# Fitting a minibinder to a proline loop on a bacterial MaoC family dehydratase

The most distinctive residue of this site on a bacterial MaoC family dehydratase was a loop proline, set beside a phenylalanine. Proline offers a rigid, nonpolar ring and has no backbone NH to donate a hydrogen bond.

Target sequence: MKHTLQVGDKATLRKAFTASEVELFAQISGDDNPLHMNQEFAEKTPFGQPIVHGLLVASLFSGLLGGKFPGHGTIYLGQNISFKAPVFLNETVEASVEIIKIREDKPIITLRTLCVKDDGTIAIEGEAVVKVT

Starting minibinder, 74 residues: DDDPNVLVVTVRLDNGEEMPVRIRLENDAQARYAVGNFFARMLLHGVPWEEVARLAAEVRARLAEALRVRRRRQ

All structures and binding outcomes here were computed, and none came from an assay. Each step mutated the binder and was compared with the parent sequence, meaning the best design up to that point.

## The first helix

Step 1 was Tyr33Met, and predicted binding seemed level with the parent sequence. Neither design could be placed reliably on the target, so there were no contacts to compare. Tyr33 stayed.

Step 2, Phe39Tyr/Leu43Phe, was judged worse in predicted binding and was dropped. Both mutations added bulk to the first helix, but with the docking still uncertain, the cause was unclear.

In step 3, Ala40Ser was predicted to bind better than the parent sequence and was carried forward. The binder now had a credible placement, with Ser40 against the target's Phe47 and Pro86. Serine added a hydroxyl with little extra volume, though no hydrogen bond appeared to explain the gain.

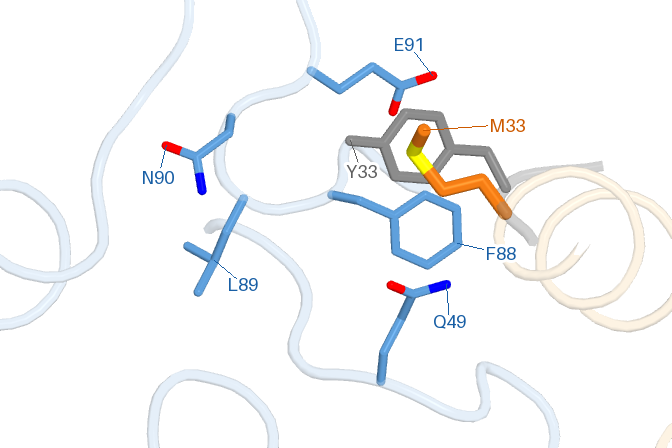
Binder mutation Tyr33Met, with the old side chain in gray, the new one in orange, and target residues Gln49, Phe88, Leu89, Asn90 and Glu91 in blue. Only one of the repeated predictions is pictured each time, with dashes for its possible hydrogen bonds; some don't hold up in repeat predictions, and the text doesn't count them.



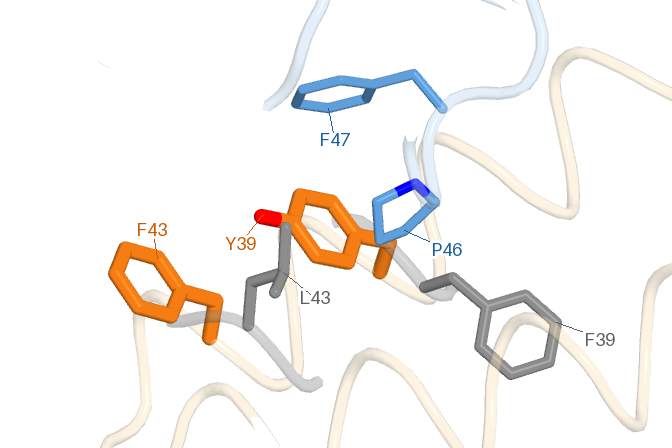
Phe39Tyr/Leu43Phe with the target's Pro46 and Phe47.



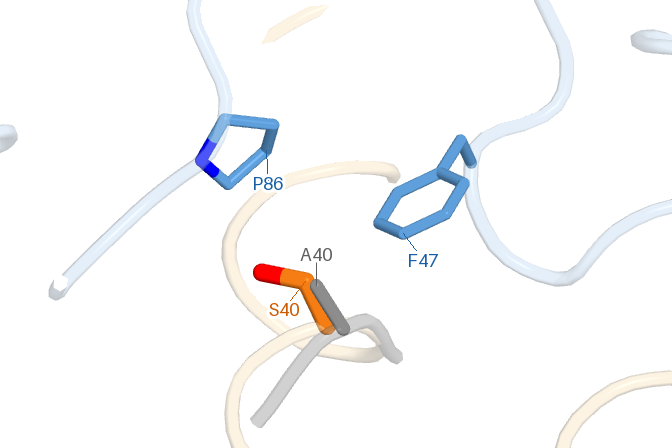
Ala40Ser with the target's Phe47 and Pro86.

Carrying Phe39Gly in step 4, the binder was predicted to bind better, and this became the parent sequence. The phenylalanine had only grazed the target's Pro46, as did the glycine. Elsewhere, binder Leu43 gained packing against target Phe47, while binder Arg60 lost a hydrogen bond to the backbone of target Pro46. Removing a large ring that contributed little may have let the helix settle differently against the loop.

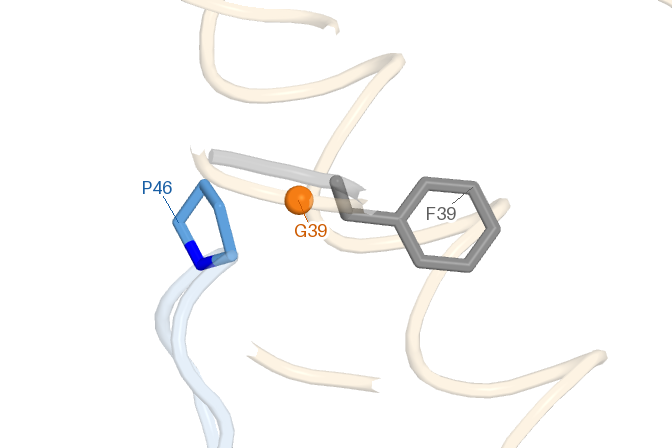
Phe39Gly with the target's Pro46.

Step 5 was Val35Asn, whose predicted binding strength seemed far lower than that of the parent sequence. Binder Val35 had made only marginal contact with target Pro46, yet the variant had no dependable docking. Asparagine is polar and a poor helix former, so it may have disturbed the binder's own fold. Valine stayed.

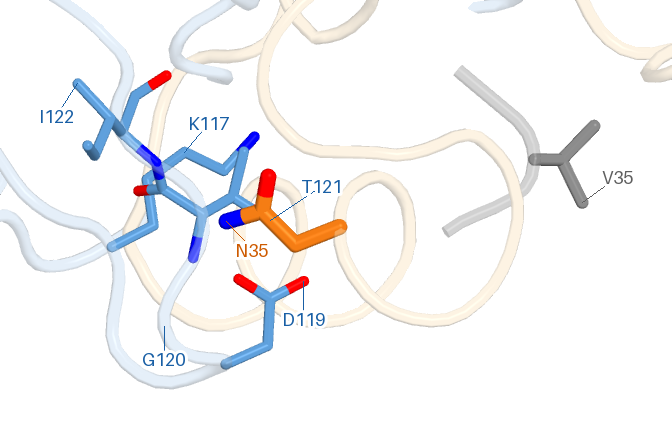
Val35Asn, laid onto the earlier design's pose, with target residues including Lys117, Asp119 and Thr121.

## The second helix and the end of the first

Step 6, Arg32Phe/Ala53Lys, was judged worse in modelled binding and was set aside. Binder position 32 kept its backbone hydrogen bond to target Gln49. Binder Ala53 had rested on target Pro46, whereas the lysine lay against target Lys44, and binder Arg60 lost its bond to the backbone of target Glu43. A long, charged chain may have suited the proline less well than a methyl group, but neither mutation was tested alone.

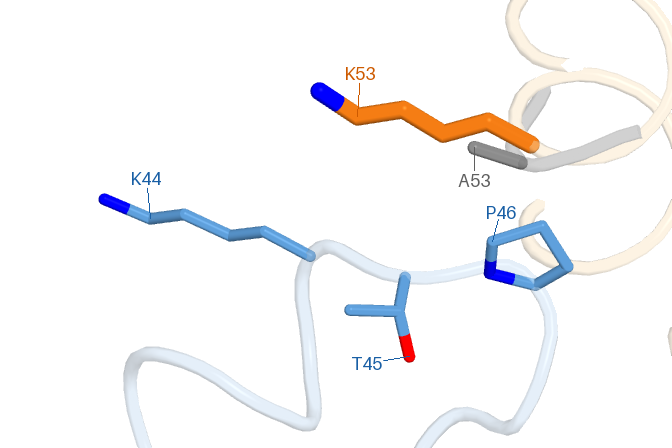
Ala53Lys with the target's Lys44, Thr45 and Pro46.

Versus the parent sequence, Leu44Trp in step 7 was predicted to bind far worse. The leucine had scarcely reached target Lys84, and the tryptophan packed against it. Binder Ala53 also gained contact with target Thr45, and binder Arg60 bonded to the backbone of target Gly48. These added contacts did not explain the loss, and the mutation was dropped.

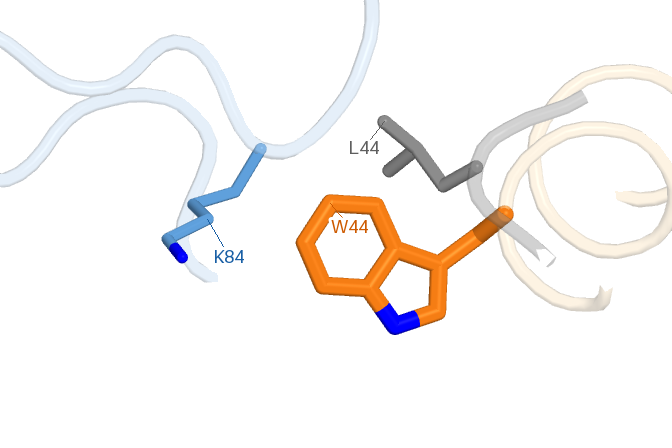
Leu44Trp with the target's Lys84.

With Leu44Arg/Val52Ala in step 8, the binder was expected to bind far better, and both mutations were kept. Unlike the leucine, binder Arg44 lay along target Lys84 and hydrogen bonded to the backbone of target Phe83 and Lys84. Arginine's guanidinium group donates hydrogen bonds readily to backbone carbonyls, which could explain its fit even beside a lysine. Binder Ala52 still met target Pro46, as the valine had, and binder Ala53 gained packing on target Thr45. The new bonds, the trimmed second helix or both could have supplied the gain.

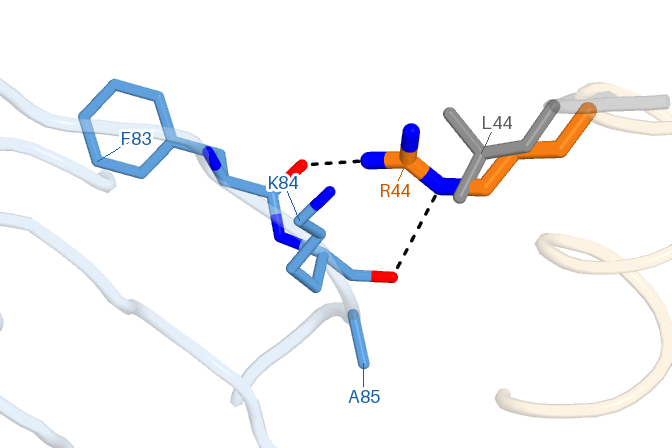
Leu44Arg with the target's Phe83, Lys84 and Ala85.

## Across the target's prolines and phenylalanines

Step 9 was Gly36Met, and computed binding strength seemed far lower than for the parent sequence. Binder Gly36 had sat just within reach of the target's Pro46, Phe47, Pro86 and Phe88. With methionine, no reliable placement remained, suggesting that the helix passed too close to these rings to fit a long side chain. Glycine stayed.

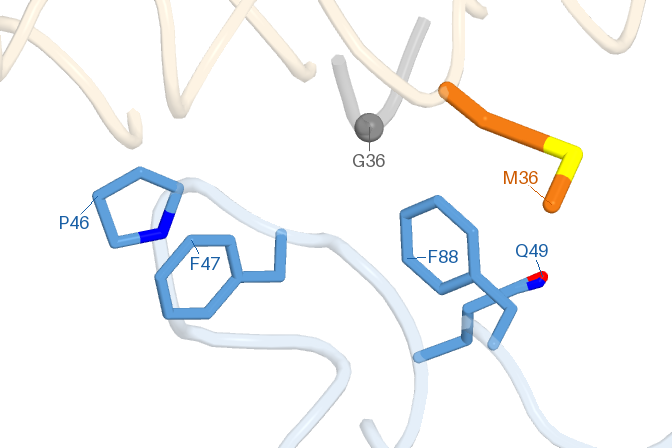
Gly36Met with the target's Pro46, Phe47, Gln49 and Phe88.

Step 10, Tyr33Leu/Leu43Lys, was judged far worse in predicted binding and was discarded. Binder Leu33 kept the tyrosine's packing on target Phe88 and Glu91 but, lacking a hydroxyl, lost the hydrogen bond to the backbone of target Leu89. Binder Lys43 kept contact with target Pro46 but lost Phe47, and brought a charge to a nonpolar patch. Binder Asn37 also lost its bond to target Asp119, and binder Arg44 lost its bond to target Phe83 and its packing on Lys84. The blame could not be divided between the two mutations.

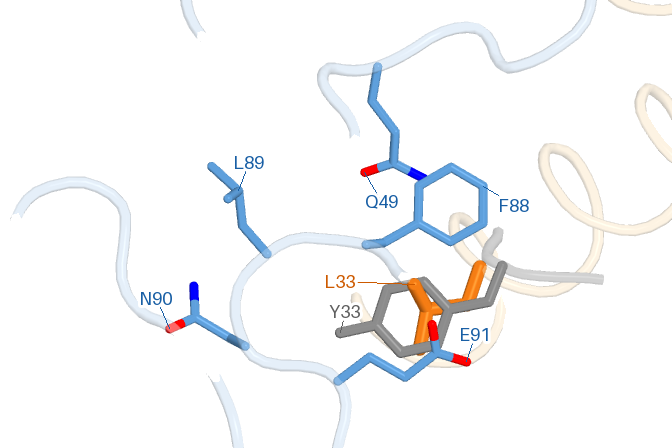
Tyr33Leu with target residues including Phe88, Leu89 and Glu91.

In step 11, Ser40Ala/Trp49Pro was predicted to bind worse than the parent sequence and was not kept. Binder Ala40 touched target Phe47 and Pro86, as the serine had. Binder Trp49 had covered target Thr45, Pro46 and Phe47, whereas the proline only brushed Pro46, and binder Arg60 lost its bond to target Glu43. Losing the broad indole surface was a plausible cost, though this pair alone could not establish it.

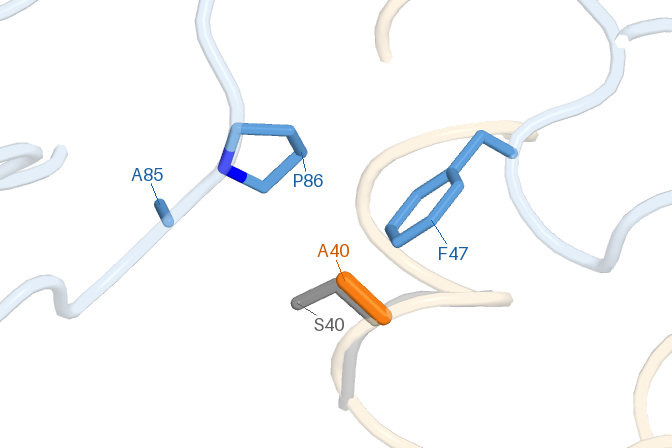
Ser40Ala with the target's Phe47, Ala85 and Pro86.

Carrying Asn37Tyr/Ala56Leu in step 12, the binder was modelled as binding far worse, so the parent sequence stood. Binder Asn37 had hydrogen bonded to target Lys117 and Asp119, and binder Ala56 had sat against target Pro46. The variant could not be docked with confidence. Asparagine's compact amide can both donate and accept hydrogen bonds, so replacing it may have hurt, as may crowding the proline with leucine.

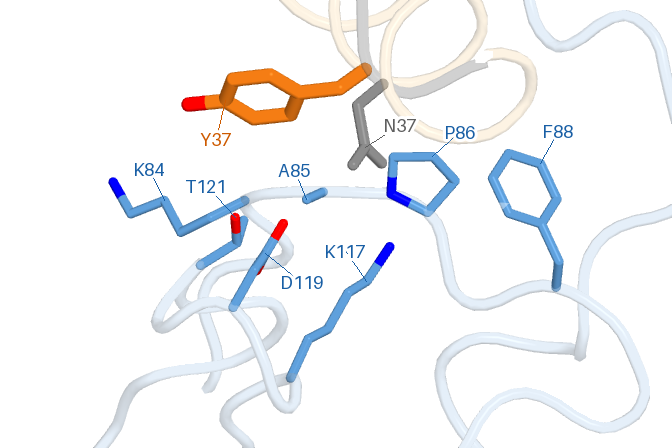
Asn37Tyr with target residues including Phe88, Lys117 and Asp119.

## Polar side chains along the first helix

Step 13 was Tyr33Ile/Arg44Trp, whose predicted binding strength seemed lower than that of the parent sequence. Binder Ile33 still packed against target Phe88 and Glu91, and binder Trp44 against target Lys84. However, the hydrogen bonds to the target backbone at Leu89, Phe83 and Lys84 disappeared, as did the one from binder Asn37 to target Asp119. Nonpolar contact apparently could not replace them, and the pair was dropped.

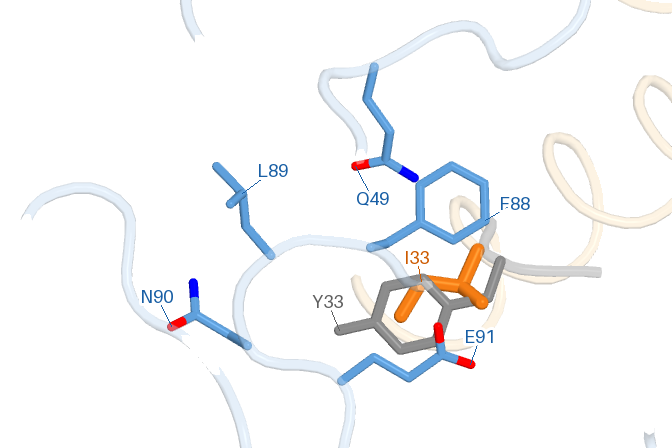
Tyr33Ile with target residues including Phe88, Leu89 and Glu91.

Step 14, Arg32Tyr, was judged about equivalent in predicted binding. The hydrogen bond to target Gln49 came from the binder's backbone and survived the swap. Binder Tyr33 gained packing on that glutamine without evident benefit, so Arg32 stayed.

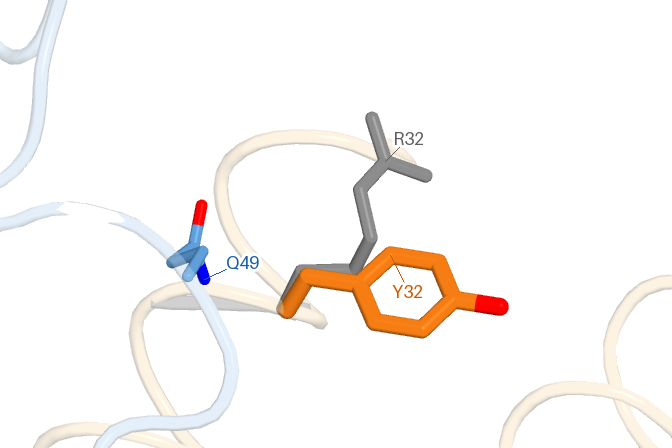
Arg32Tyr with the target's Gln49.

Versus the parent sequence, Ser40Ala in step 15 was predicted to bind about equally well, and serine stayed. Both side chains packed against target Phe47 and Pro86. Serine's advantage in step 3 therefore seemed to depend on the surrounding sequence. The result also pointed to Trp49Pro as the likely source of the loss in step 11.

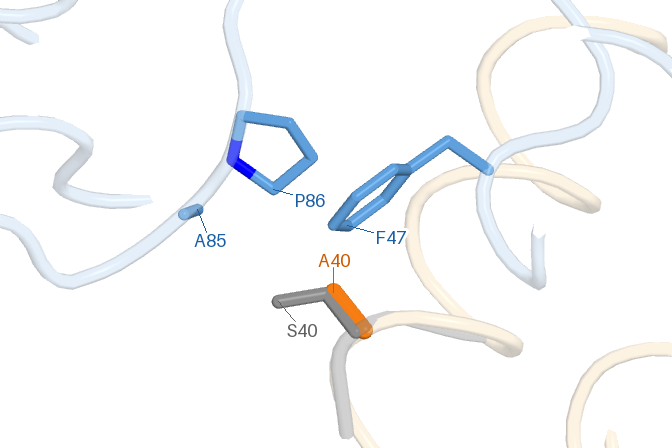
Ser40Ala with the target's Phe47, Ala85 and Pro86.

With Arg32Asp in step 16, the binder was expected to bind worse, and the mutation was not kept. The backbone bond to target Gln49 persisted, but binder Asn37 and Arg60 lost their bonds to target Asp119 and Glu43, respectively. Since tyrosine had been tolerated here, losing the positive charge was an unlikely cause by itself. Aspartate's negative charge or its weak helix propensity may have been responsible.

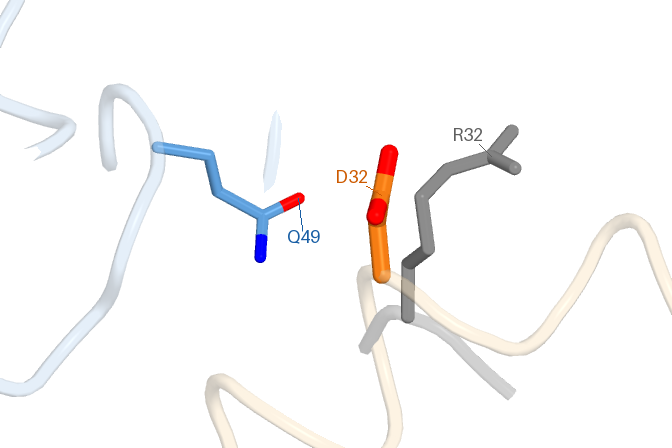
Arg32Asp with the target's Gln49.

## The whole interface

The best design was the one from step 8, carrying Phe39Gly/Ala40Ser/Leu44Arg/Val52Ala. It was predicted to bind far better than the start, with a confidently modelled interface.

Final sequence: DDDPNVLVVTVRLDNGEEMPVRIRLENDAQARYAVGNFGSRMLRHGVPWEEAARLAAEVRARLAEALRVRRRRQ

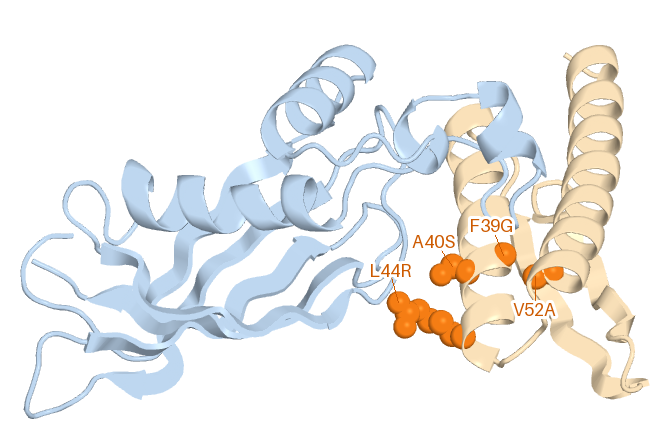
The final complex, with the target in pale blue, the binder in pale orange, and side chains that differ from the start as orange spheres.

The predictions favored a close nonpolar cradle around the target's Pro46 and Phe47. Binder Leu43 and Trp49 covered both rings, while alanines at 52, 53 and 56 met the proline. Along the binder's first helix, the preference was for small residues: glycine at 36 and 39, and serine or alanine at 40.

Around that center, the predictions favored hydrogen bonding side chains. Binder Tyr33 reached the target backbone at Leu89, binder Arg44 at Phe83 and Lys84, and binder Arg60 at Glu43, while binder Asn37 bridged target Lys117 and Asp119.

The binder changes they disfavored were methionine at 36, tryptophan at 44, asparagine at 35 and aspartate at 32. Less certainly, since the evidence came from paired mutations, they also argued against lysine at 43 or 53, added bulk at 37 or 56, an aliphatic replacement for Tyr33 in the final interface, and the loss of Trp49.